# A nanobody against small ribosomal subunit protein bS6

Target, bS6 from Alphaproteobacteria: MPLYEHVFISRQDLSNAQAESLVEHFGSVLADNGGKVVDSEYWGLKTMAYKINKNRKGHYAFLKTDAPAPAVQEMERLMRLHDDVMRVMTIKVDEHPEGPSIQMQKREERDNRRERR

Starting nanobody (VHH): DVQLVESGGGLVQPGGSLRLSCAASGRPIGFHDLGWFRQAPGKEREFVVAINFLGGTKDAVSLEGRFTISRDNAKNTVYLQINSLRPEDTAVYYCASREIEVEEISEDPEDYDYWGQGTLVTVSS

This is the structural model for those sequences.
């Protein structure tokens, strides 16, 4: 099946727990339509370079998926209709790299430098 | 990994316009921030303009808005439109990319992971 990566951004007023539960929710949508979430990461509440719907921050979630295109299309459709989701972006990829994303790796490197001080 | 190849450089007259292209390969750039930097002979590399994955842009204030970045994720390509060219714009122009950081657009070359080999723009004096 095709492989995809997704980023979705939810509104800043959600708690971290609420934002993380959206990942589980949309993973279930994908599974109900014949797909699979291979891995996911919650990147946290981030300040954006410009506002989206009057929000200057948003909760970023990252998904690696293995799914037929119709399943991805249905998940995206429901994400765009969801009141808490501000942005959805999907790319098709040839492989899923192992291990944490660059975003999570750079966070770990900053934490290690602070510990050495 | 991402390979970046710039094109569109050349000799132009002052007051003219030029459009540079940066073709990316290896991975889709949809989740990358892209930037343009330049280096004139005998000077340090300087920030020109960048675009994040959401389409937000930031440009160097000293360039007075003459430089505009755009991206076409379907073509895996980023562009630099340069207007009102001046002799001091003569430089090698570099395309750079990084995986998204989701915070601020970076002006710091050290934050960019992938670089093209550059394309020369010469503005006659």
């Amino acid at each position: 099946m095709p492989l995809y990566e997704h980023v979705f951004i939810s509104r800043q007023d959600l708690s971290n727990a609420q934002a993380e539960s959206l990942v589980e929710h949309f993973g279930s949508v994908l599974a109900d339509n014949g797909g699979k979430v291979v891995d996911s990461e919650y990147w946290g509440l981030k300040t954006m370079a410009y506002k989206i719907n009057k929000n200057r921050k948003g909760h970023y979630a990252f998904l690696k998926t293995d799914a037929p295109a119709p399943a991805v299309q249905e998940m995206e459709r429901l994400m765009r209709l969801h009141d808490d989701v501000m942005r959805v972006m999907t790319i098709k990829v040839d492989e899923h790299p192992e291990g944490p994303s660059i975003q999570m790796q750079k966070r770990e490197e900053r934490d290690n430098r602070r510990e050495r001080r | 990994d991402v390979q970046l190849v710039e094109s569109g450089g050349g000799l132009v007259q002052p007051g003219g316009s030029l459009r540079l292209s940066c073709a990316a390969s290896g991975r889709p750039i949809g989740f990358h921030d892209l930037g343009w930097f330049r280096q004139a002979p005998g000077k340090e590399r300087e920030f020109v303009v960048a675009i994040n994955f959401l389409g937000g842009t930031k440009d160097a204030v000293s360039l007075e808005g003459r430089f505009t970045i755009s991206r076409d994720n379907a073509k895996n390509t980023v562009y630099l439109q340069i207007n009102s060219l001046r002799p001091e714009d003569t430089a090698v122009y570099y395309c750079a990319s990084r995986e998204i950081e989701v915070e601020e657009i970076s002006e710091d070359p050290e934050d960019y992971d992938y670089w093209g080999q550059g394309t020369l723009v010469t503005v006659s004096s």

## The site

The target offered a sheet surface bearing Val7, Trp43, Tyr60, Met89 and Ile91, along with the charged Glu5 and Lys46. A loop contributed Ala49, Tyr50 and Ile52, and a helical stretch from Ile102 to Arg114 carried many basic side chains. The starting binder met the sheet with CDR1, the sheet and loop with CDR2, and all three regions with CDR3.

Numbering is sequential along each chain and follows no antibody scheme. Every structure and binding effect described here was computed rather than measured. Each trial was made on the running best, initially the starting nanobody.

## CDR1 and CDR3 on the sheet and helix

Trial 1 combined Arg27Tyr and Ile100Lys. In CDR1, Arg27 had formed a salt bridge with target Glu5, and in CDR3, Ile100 had rested against target Trp43. The variant was predicted to engage the target less strongly than the running best did. It could not be placed reliably, so its contacts were unknown. Losing the ion pair or bringing a charge to an aromatic patch could each have been costly.

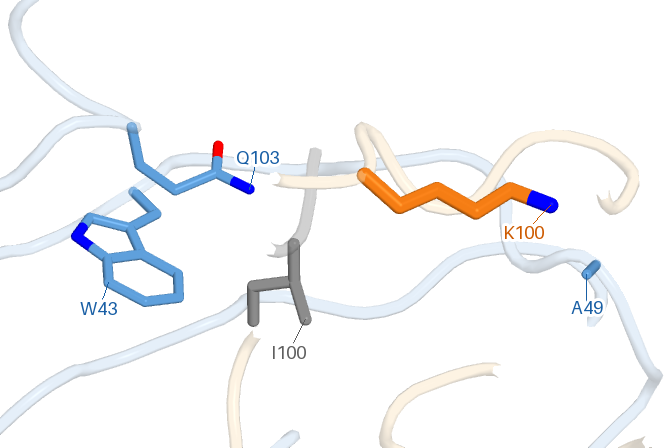
Ile100Lys near target Trp43, Ala49 and Gln103, with the old side chain gray, the new one orange and target residues blue. Dashes in these pictures mark polar contacts in a single prediction; the description keeps to bonds found in a majority of the models.

Trial 2 made Glu99Pro and Val102Pro in CDR3. Glu99 had touched target Ile102, while Val102 had lain against target Trp43, Lys46 and Tyr60. With these changes, predicted affinity climbed sharply, and the variant became the running best. Pro99 met target Ile102, Gln103 and Lys106, and Pro102 kept target Lys46 and Tyr60. Binder Glu101 gained a salt bridge to target Arg107, although binder Asp113 lost its bridge to target Lys106. Proline restricts the backbone, so the pair may have held CDR3 in a shape suited to the site.

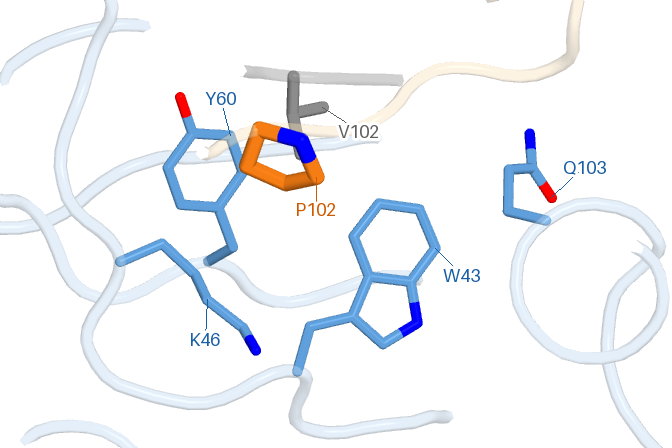
Val102Pro among target Trp43, Lys46, Tyr60 and Gln103.

## The basic helix and the Tyr50 loop

Trial 3 paired Gly55Val in CDR2 with Arg98Asp in CDR3. Gly55 had grazed target Tyr50, and Arg98 had lain against the similarly charged target Arg110. The modelled complex was much looser than with the running best. Asp98 formed a salt bridge with target Arg110, while Val55 found no stable partner. The new charge pairing looked helpful and did not explain the loss. The binder's loops may have depended on glycine's flexibility or on the arginine for their shape.

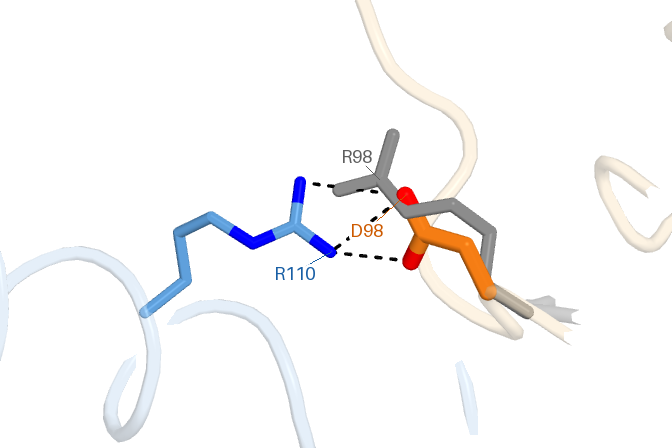
Arg98Asp beside target Arg110.

Trial 4 made Glu103Leu and Asp111Thr in CDR3. Glu103 had touched target Lys46 and paired with target Arg107, while Asp111 had touched target Arg110 and paired with target Arg114. Predicted association was strongly disfavored relative to the running best. No dependable binding geometry emerged. Removing these acids plausibly weakened attraction to the basic helix, though their separate effects were unknown.

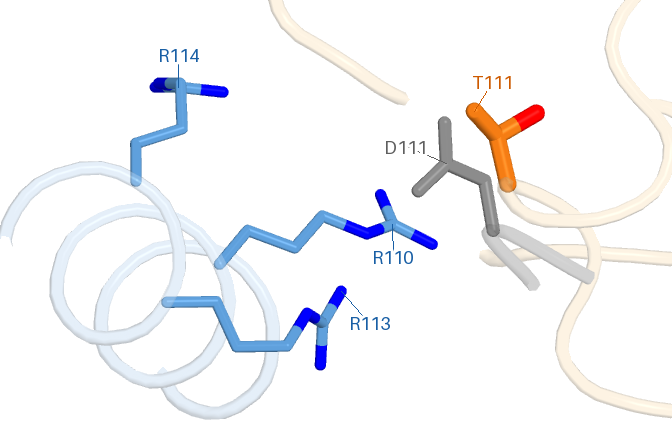
Asp111Thr with target Arg110, Arg113 and Arg114.

## The Trp43 patch and neighboring surfaces

Trial 5 combined Gly30Ser in CDR1 with Ile100Tyr. Gly30 had made only glancing contact with target Ile91, and Ile100 had rested on target Trp43. When these changes entered the running best, computed binding declined steeply. Ser30 still only brushed target Ile91, while Tyr100 touched target Trp43 and hydrogen-bonded to target Tyr60. Binder Phe31 lost contact with target Phe62. A rigid ring at 100 or a side chain at 30 may have introduced strain that outweighed the hydrogen bond.

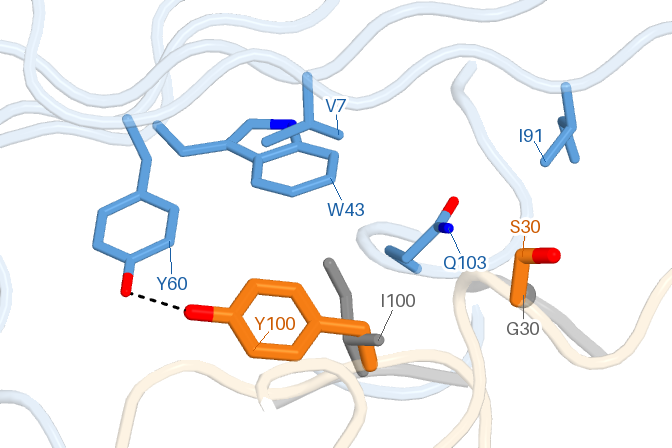
Ile100Tyr and Gly30Ser with target Val7, Trp43, Tyr60 and Ile91.

Trial 6 made Asn52Asp alone, at a CDR2 position that had skimmed target Ala49 and Tyr50. Essentially no change in binding was predicted, and the running best stayed in place. Asp52 made the same faint contacts, suggesting that this position was too peripheral for the added charge to matter.

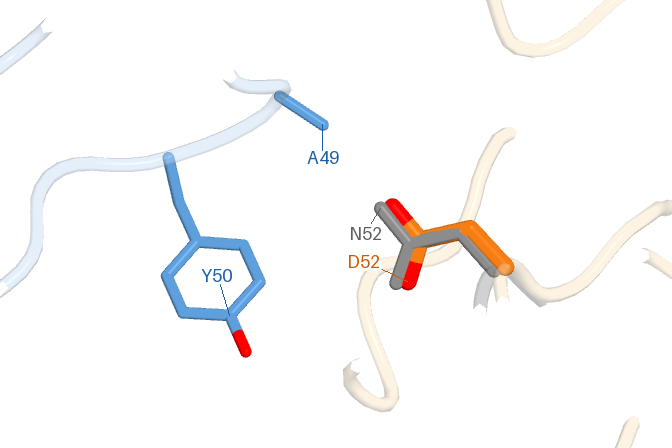
Asn52Asp beside target Ala49 and Tyr50.

Trial 7 joined Ile100Tyr with Pro102Leu. Ile100 had contacted target Trp43, and Pro102 had sat against target Lys46 and Tyr60. The variant was predicted to engage the target far less strongly than the running best did. Its placement was too uncertain to assign contacts. The larger side chains may have crowded the aromatic patch, or losing proline may have loosened the loop.

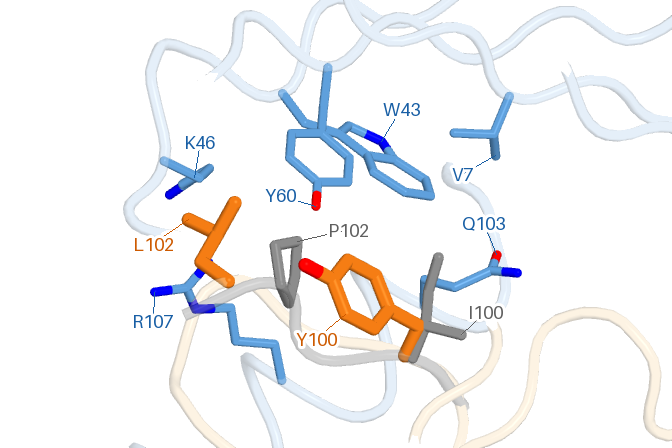
Pro102Leu and Ile100Tyr laid onto the earlier design's pose, near target Trp43, Lys46 and Tyr60.

## CDR3 along the helix

Trial 8 made Pro99Glu and Glu110Asn. Pro99 had nestled against target Ile102, Gln103 and Lys106, and binder Glu110 had made a backbone hydrogen bond with target Arg113. With these changes, predicted affinity fell sharply. Glu99 retained only target Ile102, Asn110 had no persistent contact, and binder Glu101 lost its bridge to target Arg107. This fitted the idea that Pro99 positioned the loop, although the change at 110 could also have contributed.

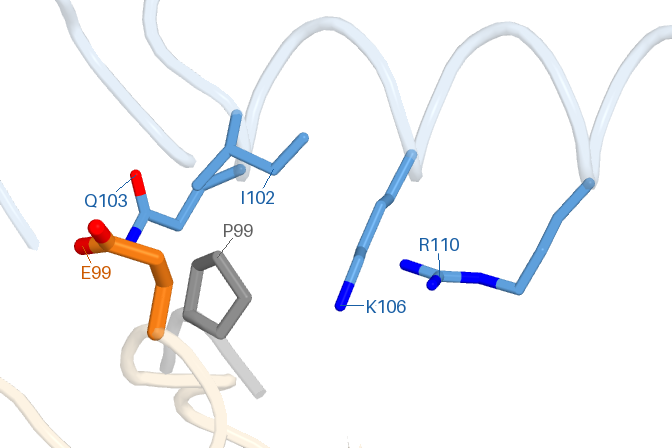
Pro99Glu with target Ile102, Gln103, Lys106 and Arg110.

Trial 9 combined Glu101Trp and Pro102Val. Glu101 had formed salt bridges with target Arg107 and Arg110, and Pro102 had touched target Lys46 and Tyr60. The complex was expected to be looser than with the running best. Trp101 lay against the same arginines, while Val102 made no lasting contact. Packing may have been a poor substitute for charge pairing, and the loop may also have lost rigidity.

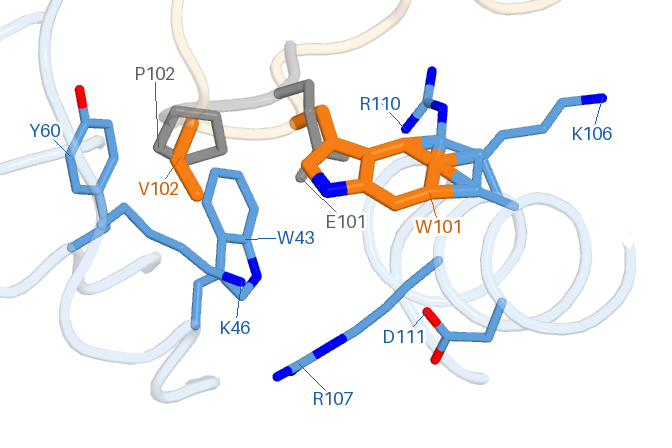
Glu101Trp and Pro102Val with target Lys46, Tyr60, Arg107 and Arg110.

## Around Met89, Tyr50 and Arg110 of the target

Trial 10 made Phe53Val and Gly56Glu in CDR2. Phe53 had leaned on target Tyr60 and Met89, while Gly56 had just reached target Tyr50. Computed association was disfavored relative to the running best. Val53 kept target Met89 but lost Tyr60, and Glu56 settled against target Tyr50. Valine was probably too short to cover the surface that the ring had spanned, though an effect of Glu56 could not be excluded.

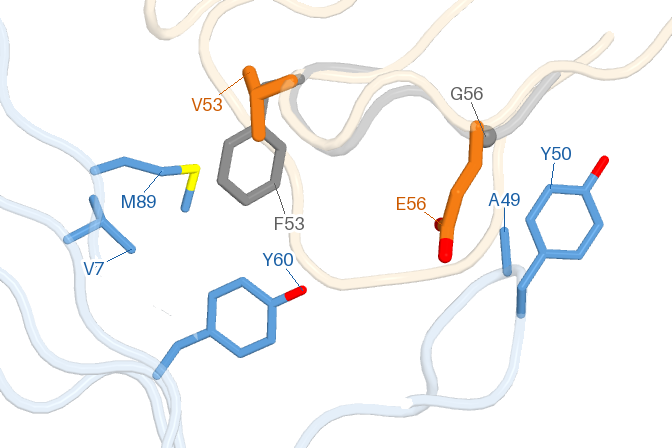
Phe53Val and Gly56Glu with target Tyr50, Tyr60 and Met89.

Trial 11 made Pro28Asn and Phe31Leu in CDR1. Pro28 had touched target Ile91, and Phe31 had spread across target Glu5, His6, Val7, Phe62, Met89, Thr90 and Ile91. When these changes were introduced, predicted binding improved, and both were carried into the new running best. Asn28 kept target Ile91, Leu31 contacted target Glu5, Val7, Met89 and Ile91, and binder Phe53 reached target Val7. Leucine may have fitted the sheet more comfortably despite its smaller footprint, or removing Pro28 may have let CDR1 relax.

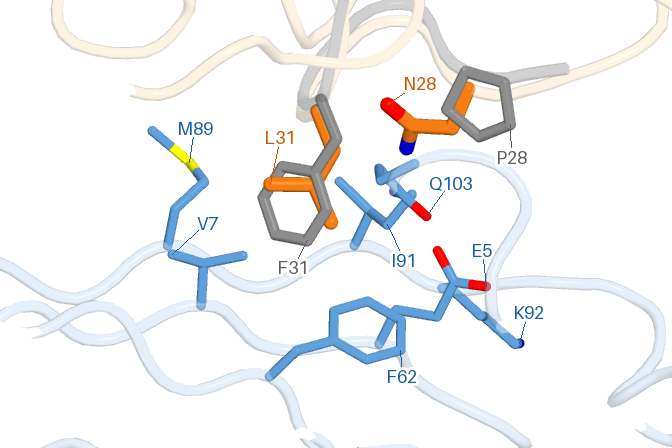
Phe31Leu and Pro28Asn with target Glu5, Val7, Phe62, Met89 and Ile91.

Trial 12 paired Gly56Ala with Arg98Lys. Gly56 had grazed target Tyr50, and Arg98 had sat near the positive charge of target Arg110. The predicted change in binding was negligible, so neither change was kept. Ala56 touched target Tyr50, Lys98 stayed near target Arg110, and binder Glu103 gained a bridge to target Arg107. These conservative changes probably left the loops much as they were.

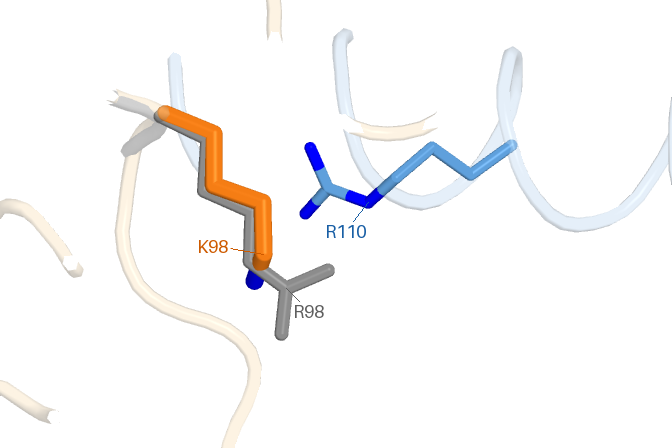
Arg98Lys beside target Arg110.

Trial 13 combined Gly30Val and Arg98His. Gly30 had lightly brushed target Met89 and Ile91, and Arg98 had been close to target Arg110. The modelled variant engaged the target much less strongly than the running best did. Val30 pressed against target Met89 and Ile91, and His98 against target Arg110. However, binder Leu31 lost target Glu5, and binder Phe53 lost target Val7. A side chain at 30 may have displaced its neighbors, or position 98 may have needed a long, positively charged residue.

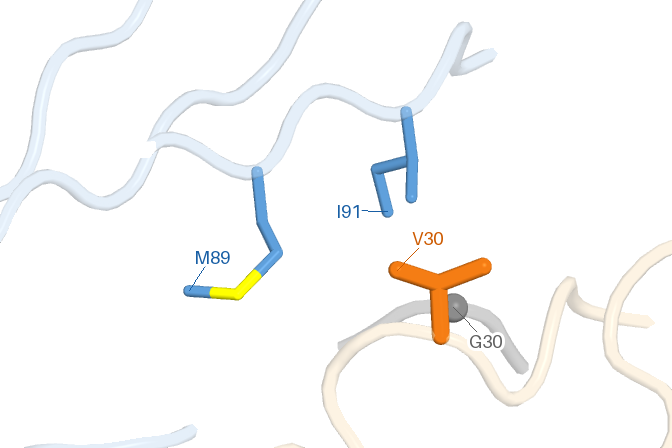
Gly30Val beside target Met89 and Ile91.

Trial 14 made Leu31Trp alone. Leu31 had sat among target Glu5, Val7, Met89 and Ile91. With this change, computed affinity dropped steeply. Trp31 kept those partners, added target His6 and hydrogen-bonded to target Glu5, but binder Asn28 lost target Ile91 and binder Phe53 lost target Val7. The bulky indole probably made its own contacts at the expense of the surrounding fit.

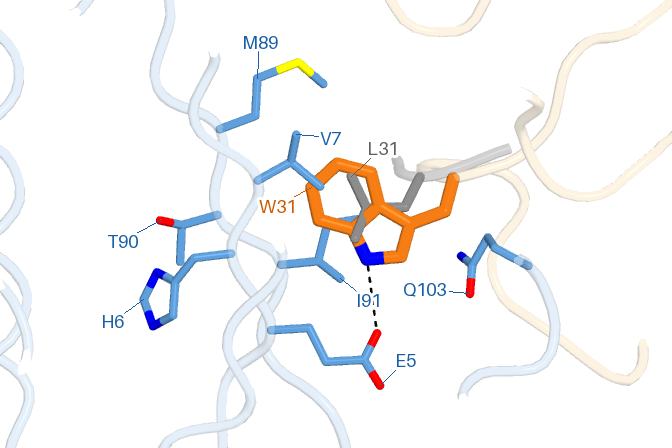
Leu31Trp with target Glu5, His6, Val7, Met89 and Ile91.

## Across the helix and sheet

Trial 15 made Pro99Trp and Asp113Tyr in CDR3. Pro99 had touched target Ile102, Gln103 and Lys106, and Asp113 in this running best had paired with target Lys106 and Arg110. The predicted complex was looser than with the running best. Trp99 reached target Trp43, Phe62 and Ile102, while Tyr113 only skimmed target Ile102. Binder Glu101 also lost its bridge to target Arg110. The added aromatic packing apparently did not repay the lost salt bridges and backbone restraint.

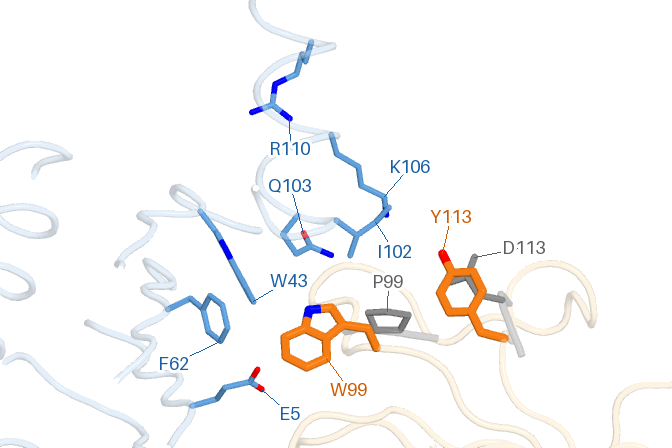
Pro99Trp and Asp113Tyr with target Trp43, Phe62, Ile102, Lys106 and Arg110.

Trial 16 combined Arg27Gly and Arg98Asn. Arg27 had paired with target Glu5, and Arg98 had lain near target Arg110. Association was predicted to be heavily disfavored relative to the running best. The variant had no trustworthy placement. Any relief of repulsion at 98 was presumably outweighed by loss of the Arg27 salt bridge or by altered loop shapes.

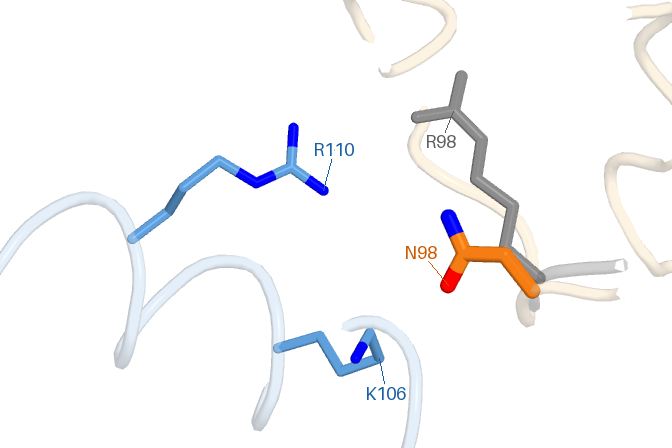
Arg98Asn near target Lys106 and Arg110.

Trial 17 made Ile100Met alone. Ile100 had rested against target Val7 and Trp43. When this change was introduced, predicted binding improved, and the variant became the running best. Met100 kept those contacts and extended to target Tyr60. Binder Pro102 and Glu103 gained hydrogen bonds to the backbones of target Ala49 and Thr47, respectively, and binder Leu54 reached target Ile52. Some contacts disappeared, including the bridge from binder Asp113 to target Arg110. Methionine's flexible, unbranched, nonpolar chain probably followed the patch more easily than branched isoleucine, rigid tyrosine or charged lysine.

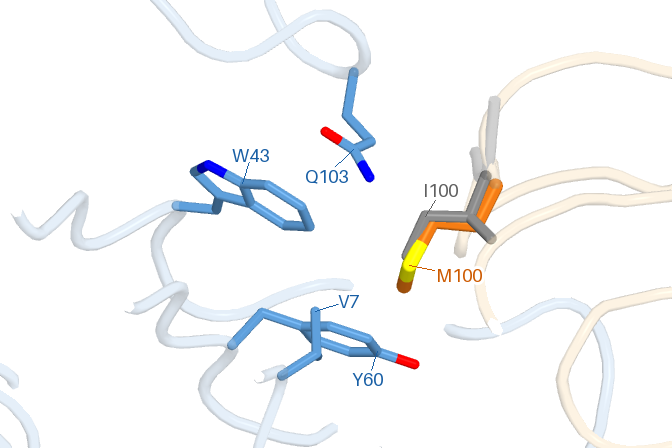
Ile100Met among target Val7, Trp43, Tyr60 and Gln103.

## The whole interface

The best design overall came from trial 17 and carried Pro28Asn, Phe31Leu, Glu99Pro, Ile100Met and Val102Pro. It was predicted to bind far better than the starting nanobody, and its interface was modelled with confidence.

Final sequence: DVQLVESGGGLVQPGGSLRLSCAASGRNIGLHDLGWFRQAPGKEREFVVAINFLGGTKDAVSLEGRFTISRDNAKNTVYLQINSLRPEDTAVYYCASRPMEPEEISEDPEDYDYWGQGTLVTVSS

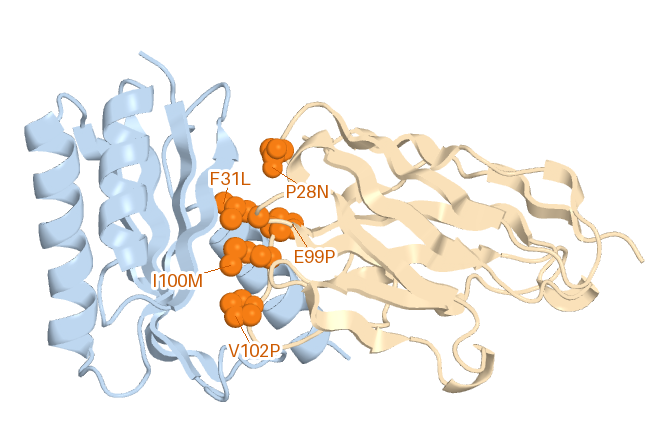
The final complex, with the target pale blue, the binder pale orange and side chains that differ from the start as orange spheres.

On the target's sheet, the predictions favored moderately sized hydrophobic side chains: binder Leu31, introduced together with Asn28, over target Val7, Met89 and Ile91, and binder Met100 against target Val7, Trp43 and Tyr60. They also favored keeping the binder's aromatic Phe53, and its Arg27 opposite target Glu5. In CDR3 they favored prolines at 99 and 102 and acids at 101, 103, 110, 111 and 113, which complemented the target's basic surface. Binder position 98 fared best as arginine or lysine despite the positive charge nearby. Most of these preferences came from paired changes, and only Met100 was isolated as an improvement.

The predictions argued most directly against tryptophan at binder position 31. They also disfavored variants that put tyrosine or lysine at 100, replaced Gly30 or Gly55, or removed those CDR3 prolines or acids. Modest changes at 52 and 56 were tolerated without benefit. An extra hydrogen bond or salt bridge did not ensure better predicted binding, which seemed to depend more on each loop keeping its fit to the target.